Engineer: The target is ubiquitinyl hydrolase 1, possibly a single domain of it: MPHWECAIEGDTDRFDRVEDLIIHQATEHERIECQVCGTVLPDGYFAIRHAFDEHSRAEYVRAYDATSDEVRRREKIKEAIEDEADINEVIDRLEGNGPRA

The starting nanobody, numbered sequentially along its chain, is: EVQLVESGGGVVQPGGSLRLSCAASGFAVENAIMYWYRQAAGIERELIASINVLGETNYADSVKGRFTISRDNSENTMYLQMNSLRAEDTGLYYCVKRPQTKGPGVRVSAPYHWGQGTLVTVSS

In silico complex, binder last:
């Protein structure tokens, strides 16, 4: 049974492998701008990672008008993905010639 | 409700200066990425300057070195200082705010917020 669900714009597609989820998010949804700095990013995991890796919690809260629970929920999503994902596989597939089985 | 009201436009000779203001309500200017766009007659709107939540600024090459974007958080106002004005700077100047999203990795479709514009005319 698939364990990963895309949550972008009500998208309910499900995936067995987290790498397939990340690729789907990056390729099947429009790129977005970080609300803190304006950097254009793939949607989903990469947008979440950017926000936590590049900005302080205070900057995040200001830009997204976020509650502590909302920030923590995103942080837990990032951690869950990173605990399972082979990020090198994801990067290789995105730099290659599209989705792979 | 977000509202943006530009002011400070007018007629000025080449080489002159103007300072545009964008009075904001419904949000704090320091908490959003803010932009100045301009539109000359018959041309698409041009992004000319931006300031992000970190206070970092970016400029179109056509205005770099002559224009300075800034904000005054206590007055909730963004400014555009325009120096060394040229005829090609003539146009309608808009302040712009991007829509609020709920967090990284979640997107909600919403239009950008635009002021009504303030006219700048650079003529001899």

Analyst: The complexes are modelled, and every binding outcome is a prediction, not a measurement.

Engineer: The first candidate is N31->D. In the binder's CDR1, N31 hydrogen-bonds to target R62 and rests against it. Would this replacement make the binder better?

Analyst: Probably not; predicted binding is worse. Aspartate forms a salt bridge with R62, but that may not repay the cost of stripping water from a charged group. The starting design remains the template, meaning the best design so far.

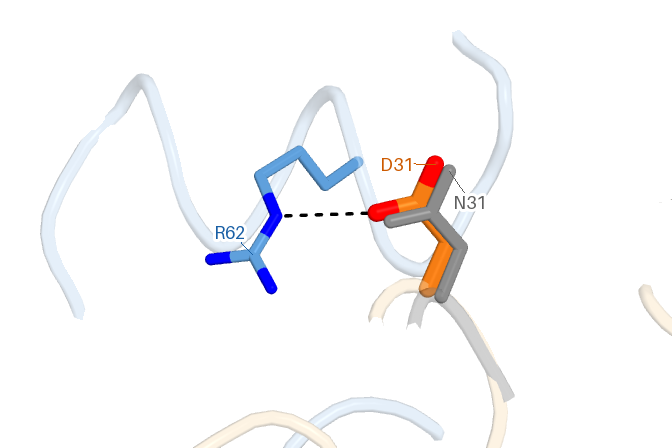
N31->D beside target R62, with the old side chain gray, the new one orange and target residues blue. In every panel, a dashed line is a polar contact in that particular model; the text counts only contacts that most of the models share.

Engineer: N31->M replaces that same partner of R62. Is it beneficial, detrimental or neutral?

Analyst: Strongly detrimental, by prediction, and no reliable bound arrangement emerges. Methionine lacks the amide, so both replacements suggest that a small, neutral, polar residue suits this spot.

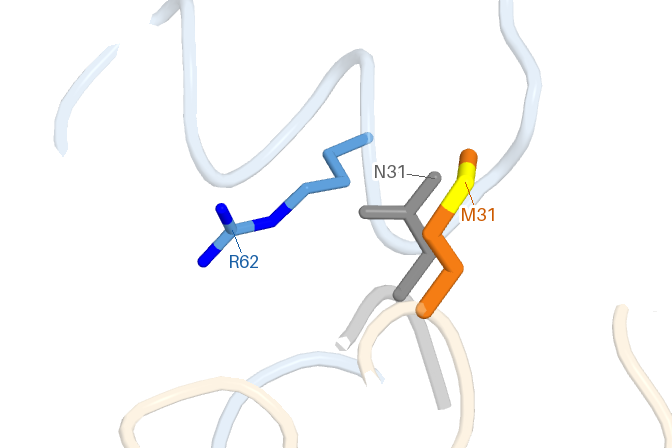
N31->M beside target R62.

Engineer: In CDR2, L54 lies against target V36 and E59. Is L54->Y an upgrade over the template?

Analyst: No, it's a large predicted downgrade, leaving the binder's placement uncertain. The aromatic ring may be too bulky for the space leucine fills.

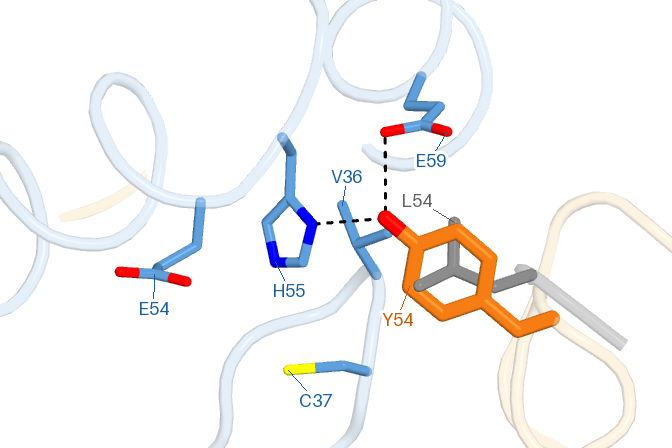
L54->Y with target V36, H55 and E59.

Engineer: Binder V53 touches target V36, and their backbones share a hydrogen bond. True or false: V53->I would favor binding.

Analyst: False; binding is expected to stay about the same. Isoleucine keeps those contacts and also reaches target E59, R62 and A63. Perhaps the backbone bond matters more than extra packing. The template keeps valine.

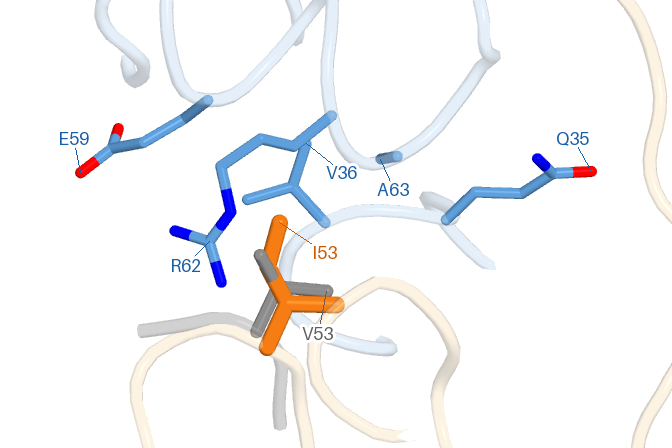
V53->I with target V36, E59, R62 and A63.

Engineer: Binder N52 sits against target C37 and hydrogen-bonds to its backbone. Would N52->Y make the binder better?

Analyst: Probably not; it looks far worse, with no dependable modelled complex. Tyrosine likely cannot fit where the short amide reaches the backbone.

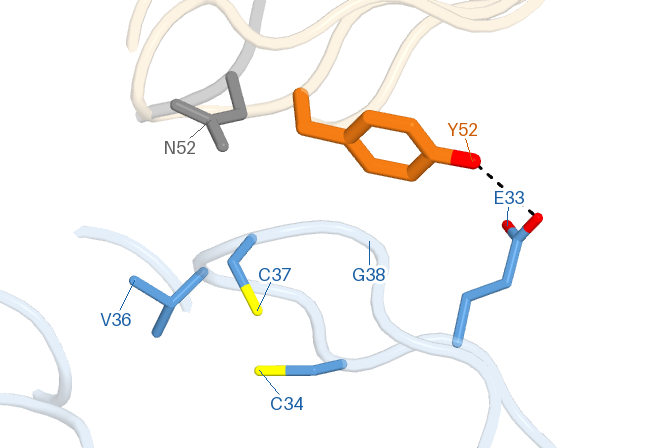
N52->Y with target V36, C37 and G38.

Engineer: In CDR3, G105 only grazes target I8, I32, D43, G44, A47 and I48. Choose a label for G105->V: beneficial, detrimental or neutral.

Analyst: Neutral in the prediction, so glycine stays. Valine contacts target A7, I8, G44 and I48, and its backbone hydrogen-bonds to D43. Binder K102 gains a backbone bond to target Y60, but binder P104 and V106 lose their packing against target A51 and R74, respectively. The changes may cancel.

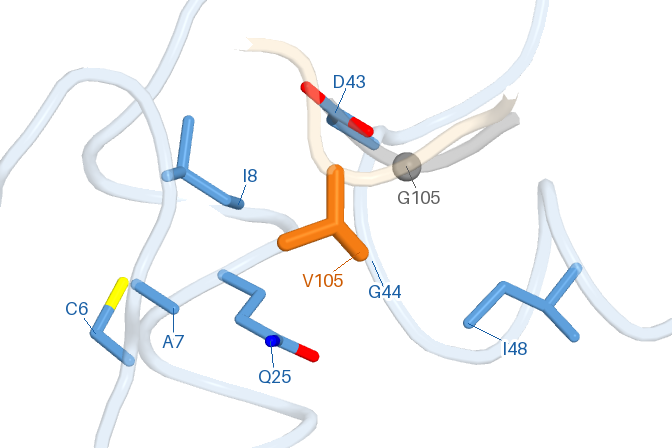
G105->V with target A7, I8, D43, G44 and I48.

Engineer: V29 in CDR1 has no lasting contact with the target. Is V29->I an upgrade?

Analyst: No, it's a predicted sideways move and isn't kept. Isoleucine doesn't engage the target either, which probably explains it.

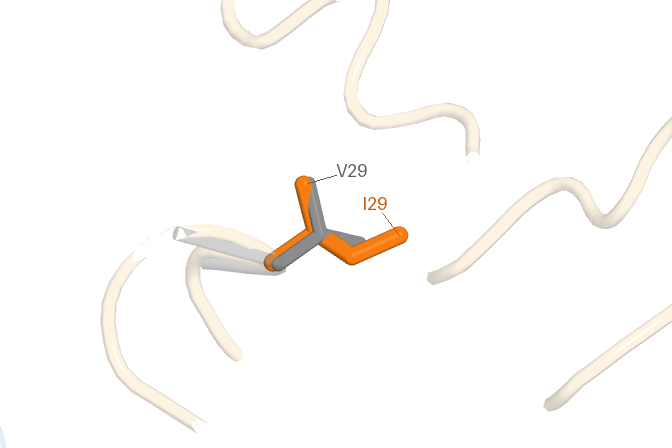
V29->I, with no target residue near enough to show.

Engineer: G103 in CDR3 brushes target Y64 and R74. True or false: relative to the template, G103->Q would favor binding.

Analyst: False; it is predicted to disfavor binding sharply, and the complex becomes uncertain. The loop may need glycine's small size or unusual backbone angles to seat neighboring P104.

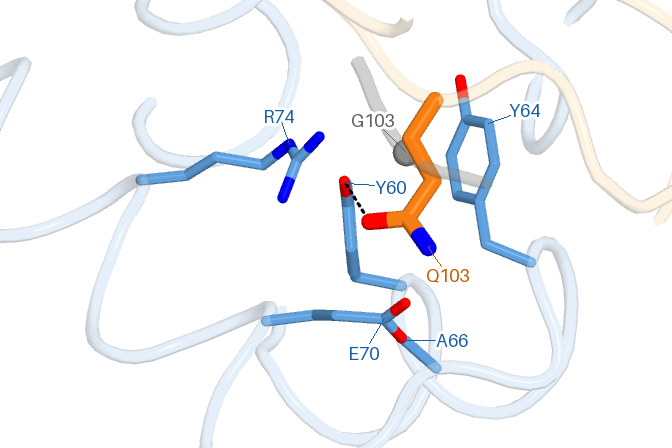
G103->Q with target Y60, Y64 and R74.

Engineer: R98 in CDR3 lies against target E33 and forms a salt bridge with it. Would R98->A improve the binder?

Analyst: Probably not; predicted binding looks unchanged, and arginine stays. Alanine hardly reaches E33, and binder P104 loses contact with target A51. The salt bridge apparently adds little overall, as often happens where water competes for the charges.

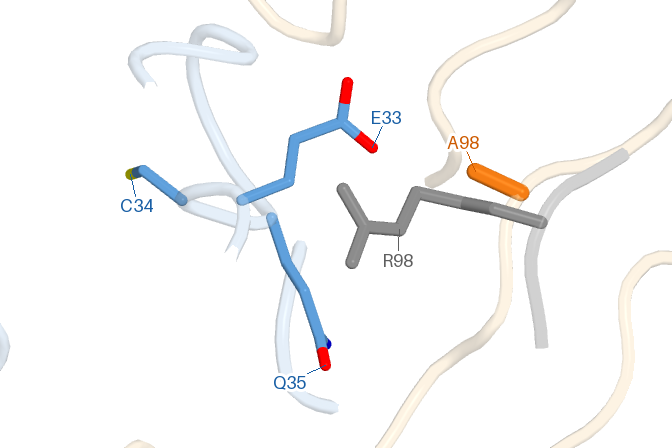
R98->A with target E33, C34 and Q35.

Engineer: A28 in CDR1 has no stable target partner. Is A28->T beneficial, detrimental or neutral?

Analyst: Neutral, as modelled, so it isn't adopted. Threonine finds no partner either. Binder E30 gains a salt bridge to target R62 while binder R107 loses packing against target E9, possibly an even trade.

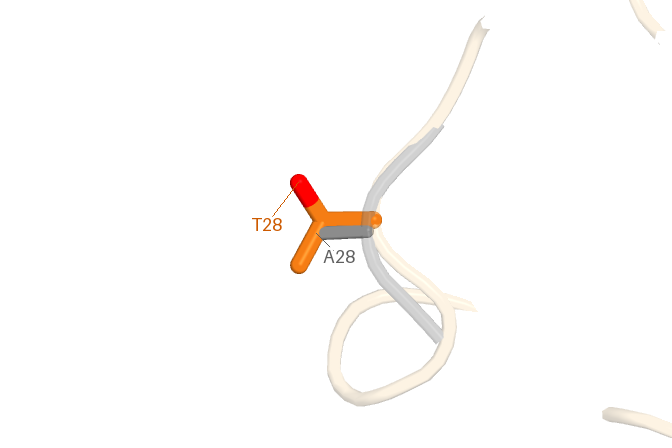
A28->T, with no target residue close enough to draw.

Engineer: T101 in CDR3 lightly touches target Q35 and Y64. Is T101->S an upgrade over the template?

Analyst: Yes, it's a predicted upgrade, and it becomes the template. The serine's backbone hydrogen-bonds to Q35, although binder V106 loses contact with target R74. Removing threonine's methyl group may let the loop settle closer to Q35.

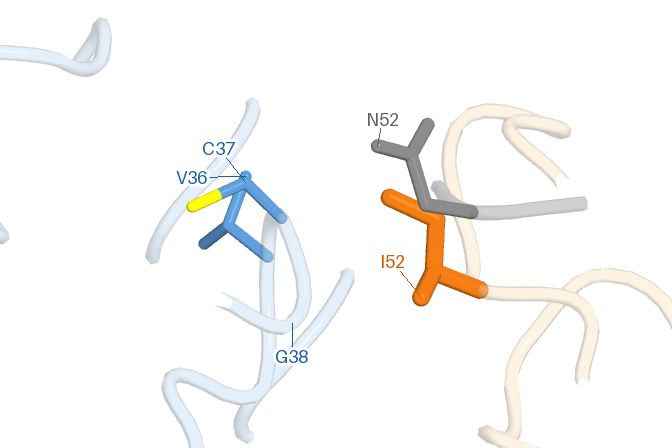
N52->I with target V36, C37 and G38.

Engineer: That close-up concerns a separate candidate, N52->I, which precedes T101->S and is compared with the starting design. It replaces the amide bonded to the backbone of target C37. True or false: it would favor binding.

Analyst: False; predicted binding is far worse, with no trustworthy placement. Isoleucine's side chain cannot hydrogen-bond, and tyrosine also fares badly, so asparagine's short polar group seems important. The template going forward carries T101->S alone.

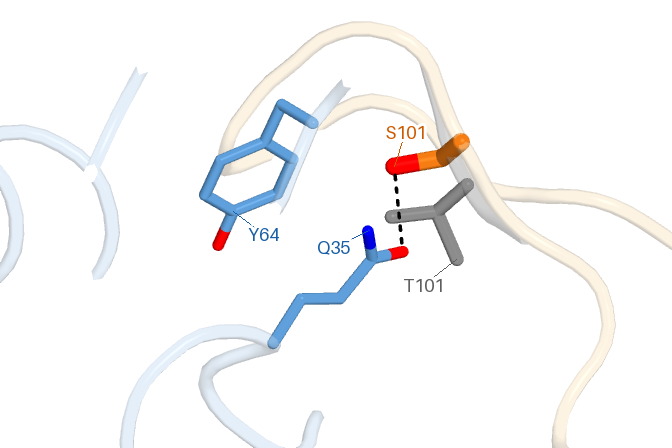
T101->S with target Q35 and Y64.

Engineer: Binder K102 skims target Y64, A66 and E70. Would K102->V make the new template better?

Analyst: Probably not; it looks far worse in the prediction. Valine rests against E70, and binder R98 trades packing against target E33 for a bond to its backbone. Binder P104 and R107 lose packing against target A51 and E30, respectively. A branched, nonpolar residue beside an acid may suit the loop less than flexible, positive lysine.

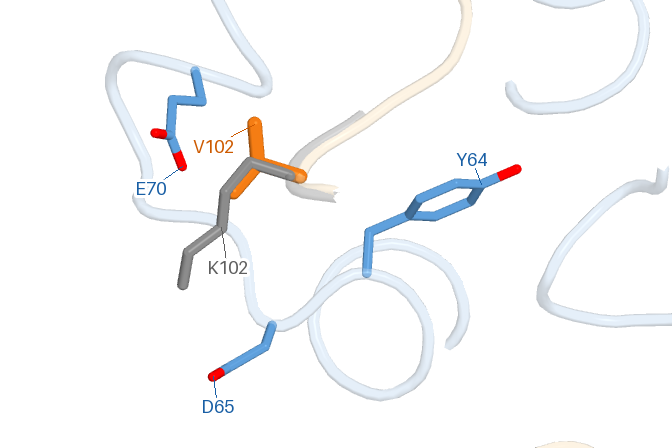
K102->V with target Y64, D65 and E70.

Engineer: Y112 in CDR3 makes no persistent target contact. Which label fits Y112->D: beneficial, detrimental or neutral?

Analyst: Beneficial, by prediction, so it joins T101->S in the template. Aspartate also stays off the target. Binder Q100 gains a hydrogen bond to the backbone of target Y64, while binder R98 loses packing against target E33. The effect may be indirect; these contacts don't clearly explain it.

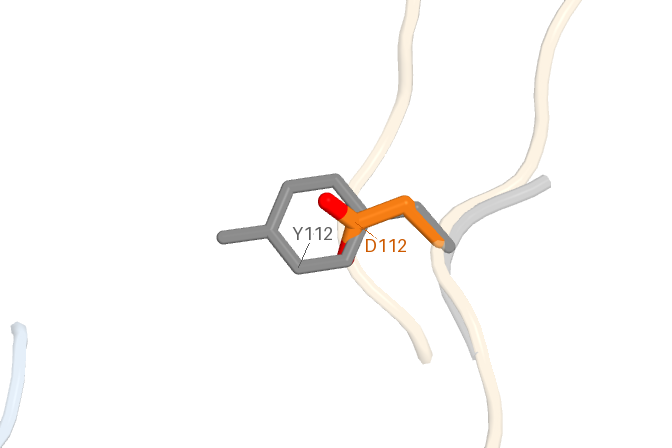
Y112->D, with no target residue near enough to show.

Engineer: Binder S101 now nestles against target Q35 and Y64, with its backbone bonded to Q35. Is S101->H an upgrade?

Analyst: No, it's a predicted downgrade. Histidine keeps the Q35 contacts but loses Y64, and binder P99 loses its backbone bond to Q35. Binder P104 gains contact with target A47, and binder R107 a salt bridge to target E30, apparently without compensating. Serine outdoes both threonine and histidine, suggesting that space is tight.

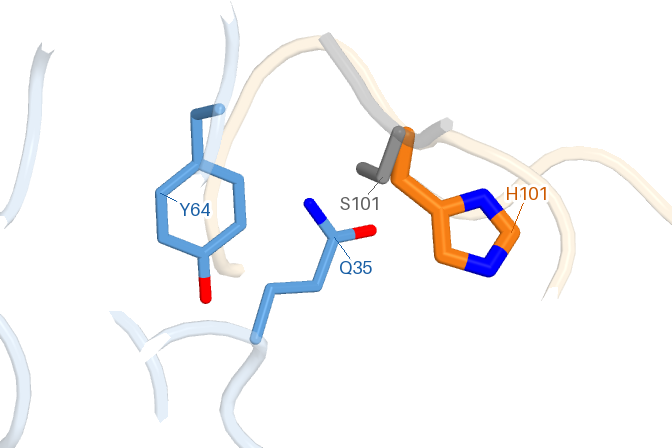
S101->H with target Q35 and Y64.

Engineer: I33 in CDR1 presses against target Q35 and V36. True or false: I33->L would favor binding.

Analyst: False; it is expected to disfavor binding. Leucine touches target E33, Q35, C37 and G38 but leaves V36. In CDR3, Q100 swaps its hydrogen bond to target Y64 for packing, S101 gains a bond to Q35 but loses Y64, and P99 loses its bond to Q35. Moving the side chain's branch point may unsettle that loop.

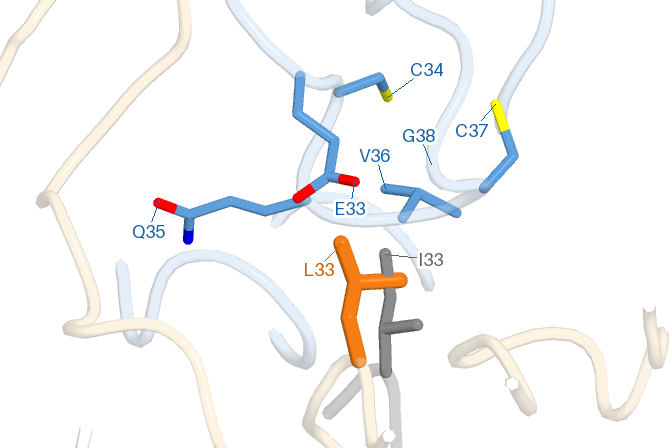
I33->L with target E33, Q35, V36, C37 and G38.

Engineer: Which design is best overall?

Analyst: T101->S/Y112->D, predicted to bind far better than the start, with a confidently modelled interface: EVQLVESGGGVVQPGGSLRLSCAASGFAVENAIMYWYRQAAGIERELIASINVLGETNYADSVKGRFTISRDNSENTMYLQMNSLRAEDTGLYYCVKRPQSKGPGVRVSAPDHWGQGTLVTVSS

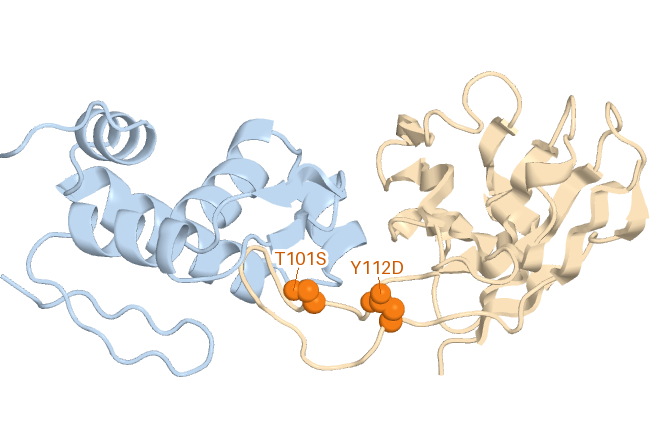
The final complex, with the target pale blue, the binder pale orange and side chains that differ from the start as orange spheres.

Engineer: What does this target want from a binder?

Analyst: The predictions favor short, neutral amides at binder positions 31 and 52, facing target R62 and the C37 backbone. Around target V36 they favor aliphatic side chains: isoleucine at 33, valine or isoleucine at 53, and leucine at 54.

In CDR3, they favor a small serine at 101 beside target Q35, lysine at 102, glycine at 103 and, away from the interface, aspartate over tyrosine at 112. Binder P104 sits among target I48, A51, Y60 and Y64, and binder R107 pairs with target E9 and D43, though no candidate tests either position.

The predictions argue against aromatic bulk at 52 or 54, nonpolar replacements at 31, 52 or 102, and larger residues at 101 or 103. Extra contacts alone, as at 53 and 105, bring no expected gain.